# A nanobody against a bacterial SH3 domain

The surface this nanobody covers is a run of strand with exposed backbone, flanked by hydrophobic side chains and a loop bearing acidic residues. It belongs to a bacterial SH3 domain from Tepidiphilus.

Target sequence: MKRRGGGLLGTGPSRAFAWLAAALIFVAPVPTHAEGATYRHVTALTPAYLAPGEPVPVFSLLPGTPVEWIQNRGEWAQIRDAEGGLYWVPAANLDDLRTVIVIVDRAEIRSAPDPAAAIVCEVERNVVLALLGTSDGWAEVAAGPLRGFIPRSAVWGL

Starting nanobody: QVQLQESGGGLVQAGGSLRLSCAASRSISDVLFMNWYRQPPGMQRELVATINSDDETYYADSVKGRFTISRDRARNTVYLQMNSLKPEDTGVYYCNAIYLRGSGYRGDNYWGQGTQVTVSS

Co-folded model of the target and the binder:
């Protein structure tokens, strides 16, 4: 409800008074995890679990894989992977260096952040790239010794 | 489908040595990682040693310098040489193979059935 001007009262509710706090409830959007996210990468082969203390991992994340950090619980960290799944991993396996992963079938890395710039190389889905910086719709990345710019829409981890 | 079969476990005195073997039913030439895990009594499995496709190795701090992972591609077998064994090395040792799942950043885990290692003081 927002819309029409409603005058929302700024005073906090009090149990001693009858306030109409619920009458102008604004429906908040469900939080998304894509924006404002905190990203890390895994430094080593990393077992991923559905819950802390499970005896067997459901799969392993390969070294370098970007993840979204959600929270820590003791020696465990909850993370989200590129497909949106939530898992628990050893917190010690996460590092602040940033990587991104290609989420389209094929993308071009260019010499400048410009769709007309020369192509340095092409990368396929699931290639992991070091993140060097970002600008206006582009990510500056490294693919081994090669450096260049890839559209932000082609990668996950930003 | 990959089947892994461990062997070489047993009872040994502290300070002794054992060599574990893990035979794989699928070629290990294209495996991403071969791992040894162990599960001490009443505890969670923990990674002990890793060997990747480039023969680079990693060891848990508790075993570094005492254990060596290696492989024989011709026999499709991975080994764990365990020297200077301590009572705290007691547990079930599991072979684990990681092959690429089609996504390229997840590995599918395959596990053996485990072999018991018991180190007496």
């Amino acid at each position: 409800m927002k819309r029409r001007g409603g005058g929302l009262l700024g005073t906090g509710p009090s149990r001693a008074f009858a306030w109409l706090a619920a009458a102008l409830i604004f429906v908040a959007p469900v939080p998304t995890h894509a924006e404002g996210a905190t990203y890390r990468h895994v430094t080593a082969l990393t077992p991923a679990y559905l819950a802390p203390g499970e005896p067997v991992p459901v799969f392993s994340l390969l070294p370098g894989t970007p993840v979204e950090w959600i929270q820590n619980r003791g020696e465990w960290a909850q993370i989200r992977d590129a497909e949106g799944g939530l898992y628990w991993v050893p917190a010690a396996n996460l590092d602040d260096l940033r990587t991104v992963i290609v989420i389209v079938d094929r993308a071009e890395i260019r010499s400048a952040p410009d769709p007309a710039a020369a192509i340095v190389c092409e990368v396929e889905r699931n290639v992991v790239l070091a993140l060097l910086g970002t600008s206006d719709g582009w990510a500056e990345v490294a693919a081994g010794p090669l450096r260049g710019f890839i559209p932000r829409s082609a990668v996950w981890g930003l | 489908q990959v089947q892994l079969q461990e062997s070489g476990g047993g009872l040994v005195q502290a300070g002794g040595s054992l060599r574990l073997s893990c035979a794989a039913s699928r070629s290990i030439s294209d495996v991403l990682f071969m791992n040894w895990y162990r599960q001490p009594p009443g505890m969670q499995r923990e990674l002990v040693a890793t060997i990747n496709s480039d023969d680079e190795t990693y060891y848990a701090d508790s075993v570094k310098g005492r254990f060596t992972i290696s492989r024989d591609r011709a026999r499709n077998t991975v080994y764990l040489q365990m020297n200077s064994l301590k009572p705290e090395d007691t547990g079930v040792y599991y072979c684990n193979a990681i092959y690429l799942r089609g996504s390229g950043y997840r590995g599918d885990n395959y596990w053996g059935q485990g072999t018991q290692v018991t180190v007496s003081s």

All structures here are computed, and the effect of each substitution is inferred from how a model rates the predicted interface, not from measurement. Numbering is sequential along each chain, without an antibody scheme. Each mutant is compared with the baseline, the best design so far.

## CDR3 and CDR1 at the binding surface

The binder's Arg106, in CDR3, rests on the target's Phe59 and forms salt bridges with Asp81 and Glu83. What does R106P do? The mutant comes out far behind in the prediction, with no reliable pose. Proline cannot reach the acidic pair and restricts the backbone, and either could explain the loss.

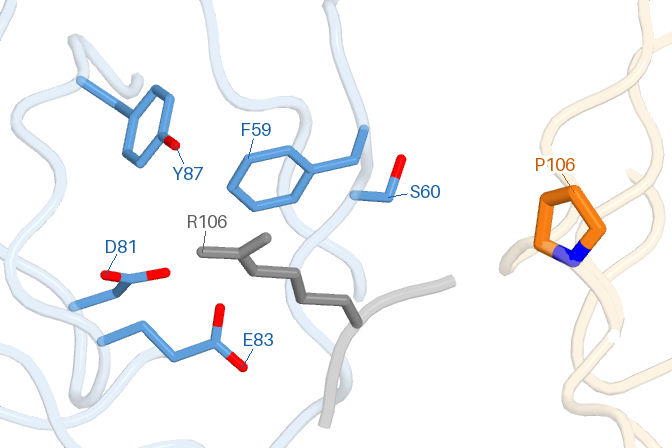
R106P overlaid on the earlier pose near target Phe59, Asp81 and Glu83, with the old side chain gray, the new one orange and target residues blue. The close-ups each come from a single predicted structure, whose polar contacts are dashed; the discussion ignores those that don't recur across predictions.

Also in CDR3, Ile98 lies against the target's Leu45. How does I98H fare? It falls behind, and the model cannot place it with confidence. A polar ring is probably a poor partner for leucine.

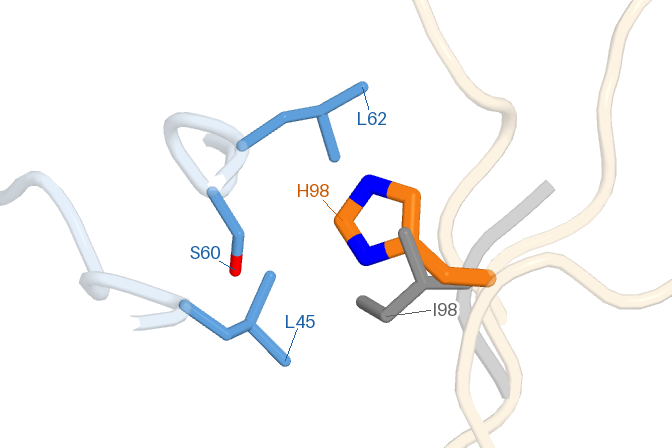
I98H overlaid on the earlier pose, beside target Leu45, Ser60 and Leu62.

In CDR1, Phe33 touches the target's Leu45, Leu62 and Pro63. What follows from F33E? This mutant comes out ahead in the prediction and becomes the baseline. Glu33 keeps only Leu45, but the binder's Leu32 now reaches Leu45 and its Leu100 meets Leu62. Removing the ring may let these neighbors settle against the target.

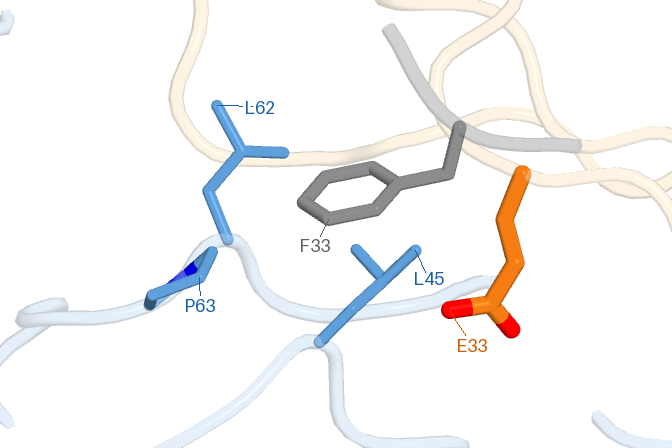
F33E with target Leu45, Leu62 and Pro63.

The binder's Ile98 now touches both Leu45 and Ser60 of the target. Does I98F suit this spot? The prediction puts it far behind, without a dependable pose. Phenylalanine is hydrophobic, so its size or shape is the likelier problem.

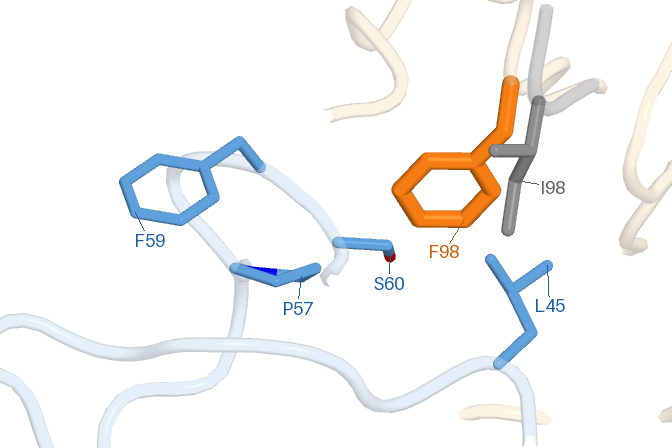
I98F among target Leu45, Pro57, Phe59 and Ser60.

## Along the target's strand and its flanks

Gly107 in CDR3 forms a backbone-to-backbone hydrogen bond with the target's Ser60. What happens with G107Y? It lands far behind, and no convincing complex emerges. With the backbones so close, there may be no room for a ring.

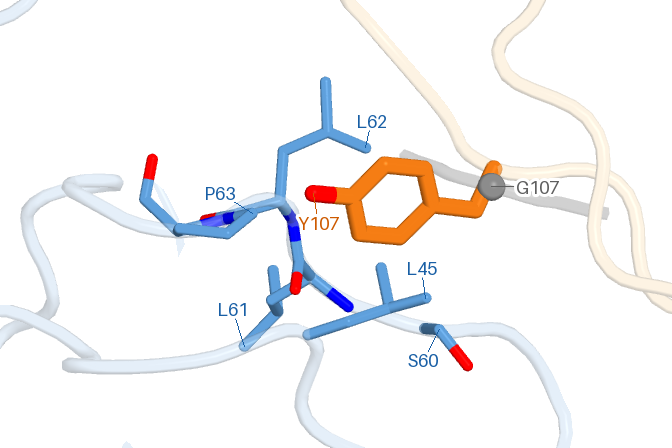
G107Y overlaid on the earlier pose, near target Leu45, Ser60 and Leu62.

In this baseline, the binder's Arg106 adds a hydrogen bond to the target's Tyr87 to its contacts with Phe59, Asp81 and Glu83. How does R106Y compare? The two come out about level, so arginine stays. Tyr106 lies against Phe59, Leu61 and both acids and hydrogen-bonds to Asp81, while the binder's Tyr105 loses Asp81 and its bond to the Glu83 backbone. Gains and losses seem to cancel, suggesting that positive charge is optional here.

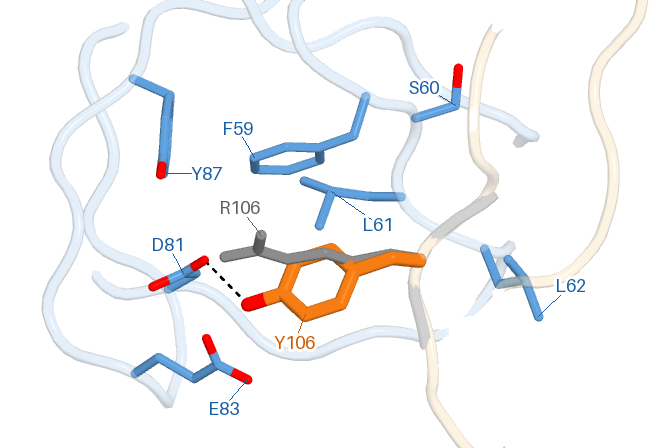
R106Y with target Phe59, Leu61, Asp81, Glu83 and Tyr87.

Ser103 in CDR3 hydrogen-bonds through its backbone to the target's Asn126. Does S103T make a difference? The prediction is essentially unchanged, and the baseline stands. Threonine keeps the bond, as expected for a contact made by the main chain.

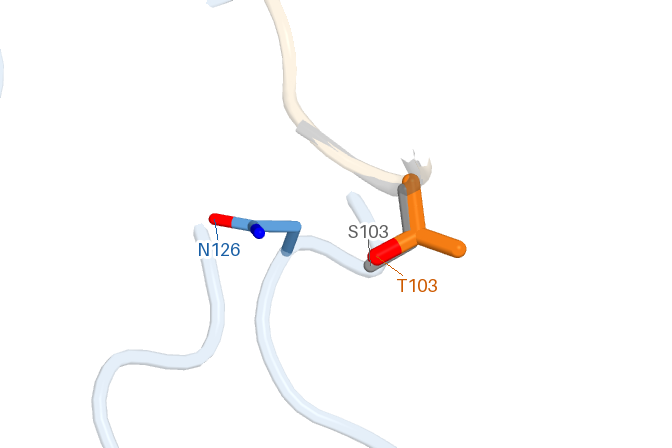
S103T beside target Asn126.

Back at the binder's Gly107, paired with the target's Ser60, what about G107R? It too comes out far behind, its placement uncertain. With both a flexible chain and a ring faring badly, the site probably needs glycine's small size or backbone freedom.

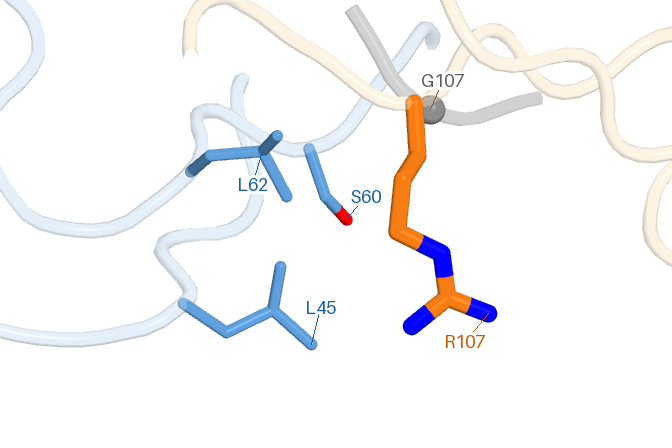
G107R near target Leu45, Ser60 and Leu62.

Leu32 in CDR1 leans on the target's Leu45. What does L32F bring? The mutant trails far behind in the prediction and has no trustworthy pose. The larger, flatter side chain may crowd this hydrophobic patch.

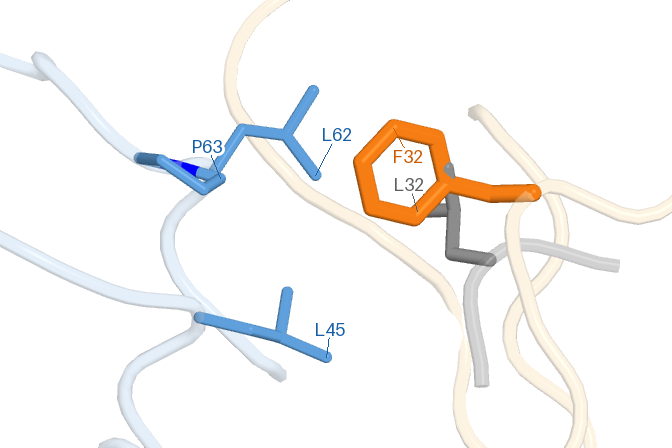
L32F with target Leu45, Leu62 and Pro63.

Asn109 in CDR3 touches the target's Pro57 and hydrogen-bonds to Ser60. Where does N109K land? Far behind, with the model unable to settle on a complex. Lysine may forfeit the hydrogen bond while bringing a charge to a largely nonpolar stretch.

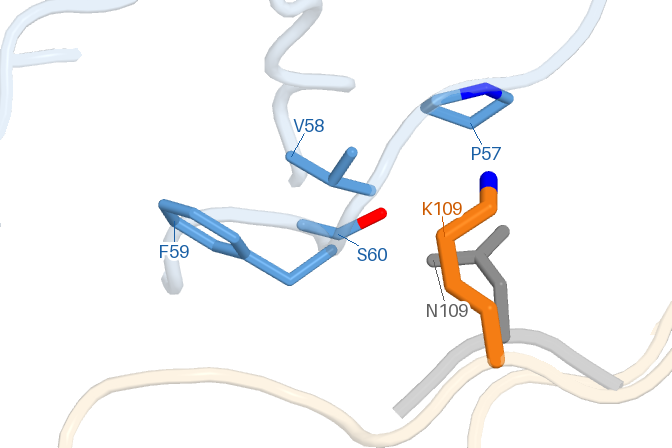
N109K overlaid on the earlier pose, along target Pro57, Val58, Phe59 and Ser60.

The binder's Ile98 still sits against the target's Leu45 and Ser60. What comes of I98L? It comes out ahead and is carried forward. Leu98 touches the same residues, but the pose shifts: framework residues Tyr37 and Arg45 meet the target's Val56, and Gln44 meets Pro55. Meanwhile, the binder's Asn109 loses its bond to Ser60, and its Trp111 leaves Pro57. Moving the side chain's branch point may let the nanobody seat itself in a way that isoleucine and the two rings do not.

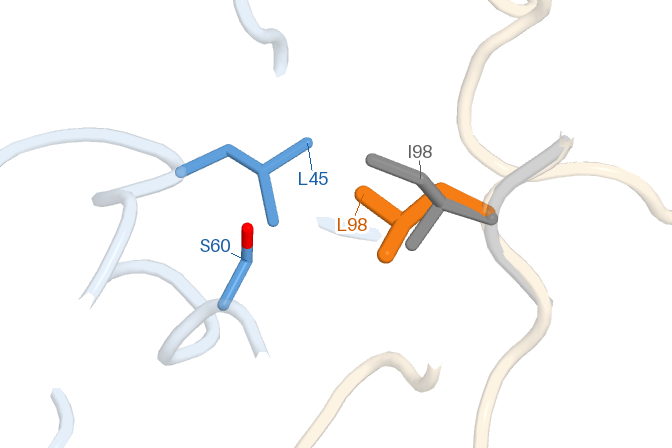
I98L with target Leu45 and Ser60, the old binder overlaid on the new pose.

## CDR3 side chains and CDR2

Tyr105 in CDR3 touches the target's Leu61, Thr65, Asp81, Ala82 and Ile101, hydrogen-bonds to Asp81, and pairs backbones with Leu62. How does Y105T do? It comes out behind in the prediction. Thr105 retains just the backbone bond and the Thr65 contact, and the binder's Asn109 loses a bond to the target's Pro57 backbone. In this baseline, the ring's broad contact appears to help hold the loop.

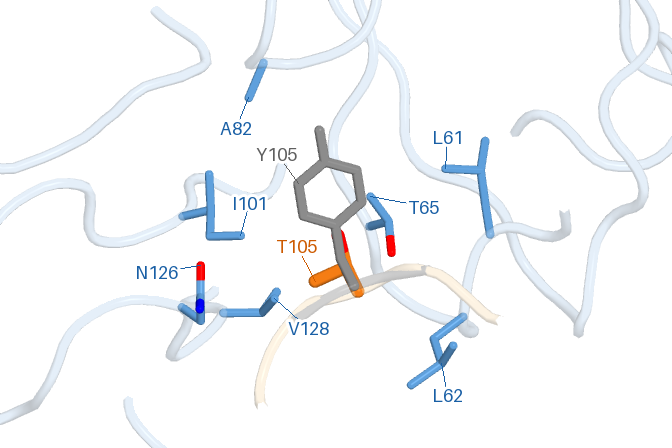
Y105T among target Leu61, Leu62, Thr65, Ala82 and Ile101.

Tyr59 in CDR2 only grazes the target's Lys2. What is the effect of Y59S? The mutant draws about even and is not kept. The pose shifts and Ser59 has no consistent partner, so this position probably contributes little.

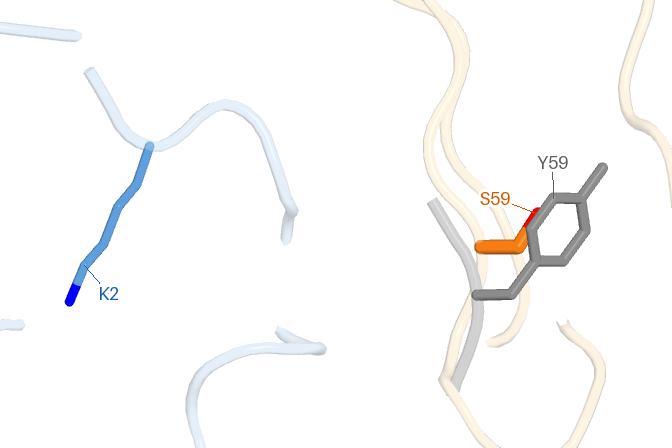
Y59S with target Lys2.

The binder's Arg106 continues to rest on the target's Phe59 and pair with Asp81 and Glu83. What does R106K change? In the prediction it roughly ties, leaving the baseline in place. Lysine keeps those contacts and adds Leu61, but the pose shifts, and the binder's Tyr105 and Arg45 lose Asp81 and Val56, respectively. Arginine, lysine and tyrosine all span Phe59 and the acids, which may be what this site needs.

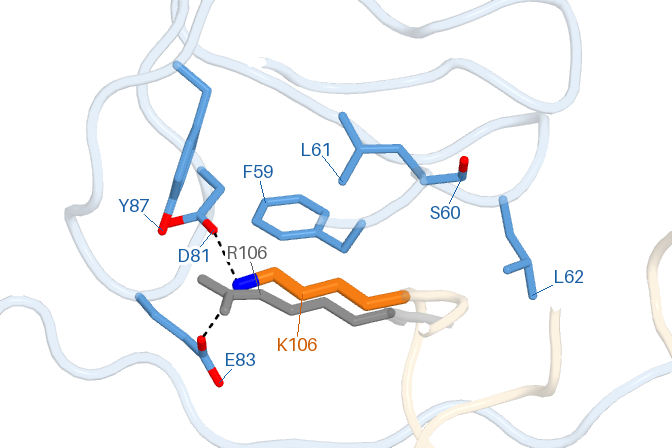
R106K with target Phe59, Leu61, Asp81 and Glu83.

The binder's Asn109 now hydrogen-bonds to the backbone of the target's Pro57. How does N109Y turn out? It moves ahead in the prediction and becomes the baseline. In a shifted pose, Tyr109 lies along Pro57, Val58 and Phe59 and hydrogen-bonds to Ser60. The binder's Tyr105 gains contact with Glu83, while its Glu33 leaves Leu45 and its Arg106 loses the Asp81 salt bridge. Unlike lysine, tyrosine offers a broad, uncharged face, which likely suits this stretch.

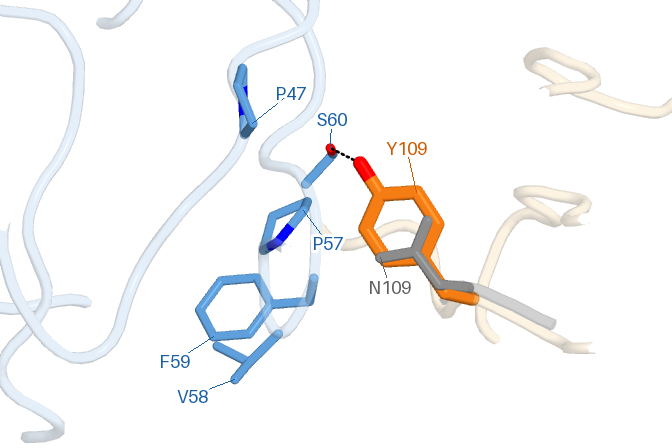
N109Y along target Pro57, Val58, Phe59 and Ser60.

The binder's Tyr105 keeps its earlier contacts here, and also touches the target's Glu83 and bonds to its backbone. What does Y105T do in this setting? It comes out about level, and tyrosine is retained. Thr105 holds the Leu62 backbone bond and touches Thr65 and Ile101. The two baselines differ only by N109Y, so Tyr109 may steady the loop enough to make the ring at 105 less important.

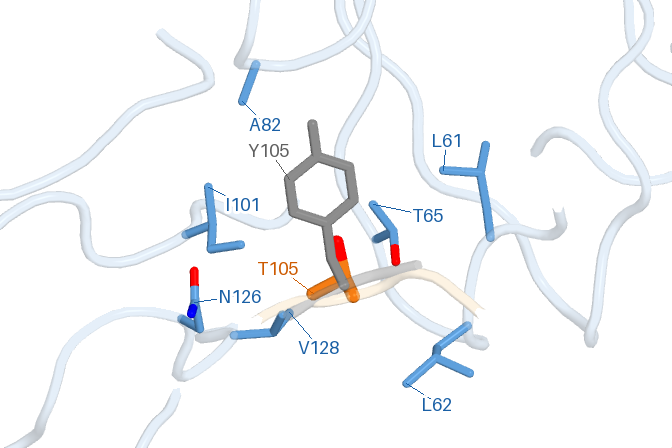
Y105T in the Tyr109 design, among target Leu61, Leu62, Thr65, Ala82 and Ile101.

## What this target wants

The best design combines F33E, I98L and N109Y. It comes out far ahead of the start in the prediction, with a confidently modelled interface.

Final nanobody: QVQLQESGGGLVQAGGSLRLSCAASRSISDVLEMNWYRQPPGMQRELVATINSDDETYYADSVKGRFTISRDRARNTVYLQMNSLKPEDTGVYYCNALYLRGSGYRGDYYWGQGTQVTVSS

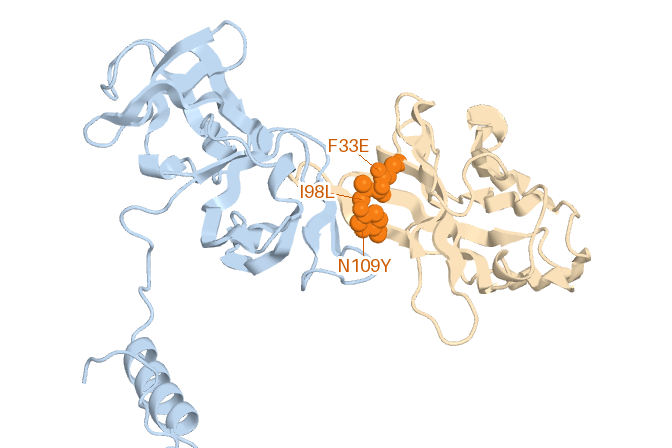
The final complex, with the target pale blue, the binder pale orange and the side chains that differ from the start as orange spheres.

The predictions favor a CDR3 lying close along the target's strand, with backbone bonds from binder positions 105 and 107 to Leu62 and Ser60. They favor glycine at 107, leucine at 98 against the target's Leu45, and tyrosine at 109 along Pro57 to Phe59. Position 106 suits a side chain that reaches Phe59 and the acidic loop, whether arginine, lysine or tyrosine. Tyr105 makes broad contact, although threonine does about as well once Tyr109 is present.

Around this core, the binder's Leu32 and Leu100 cover the target's Leu62, and the framework rests on Pro55 and Val56. Glutamate is preferred to phenylalanine at binder position 33, though it ends without a steady contact, and positions 59 and 103 tolerate the changes tried. The predictions argue against proline at 106, bulky side chains at 107, rings at 98, phenylalanine at 32 and lysine at 109.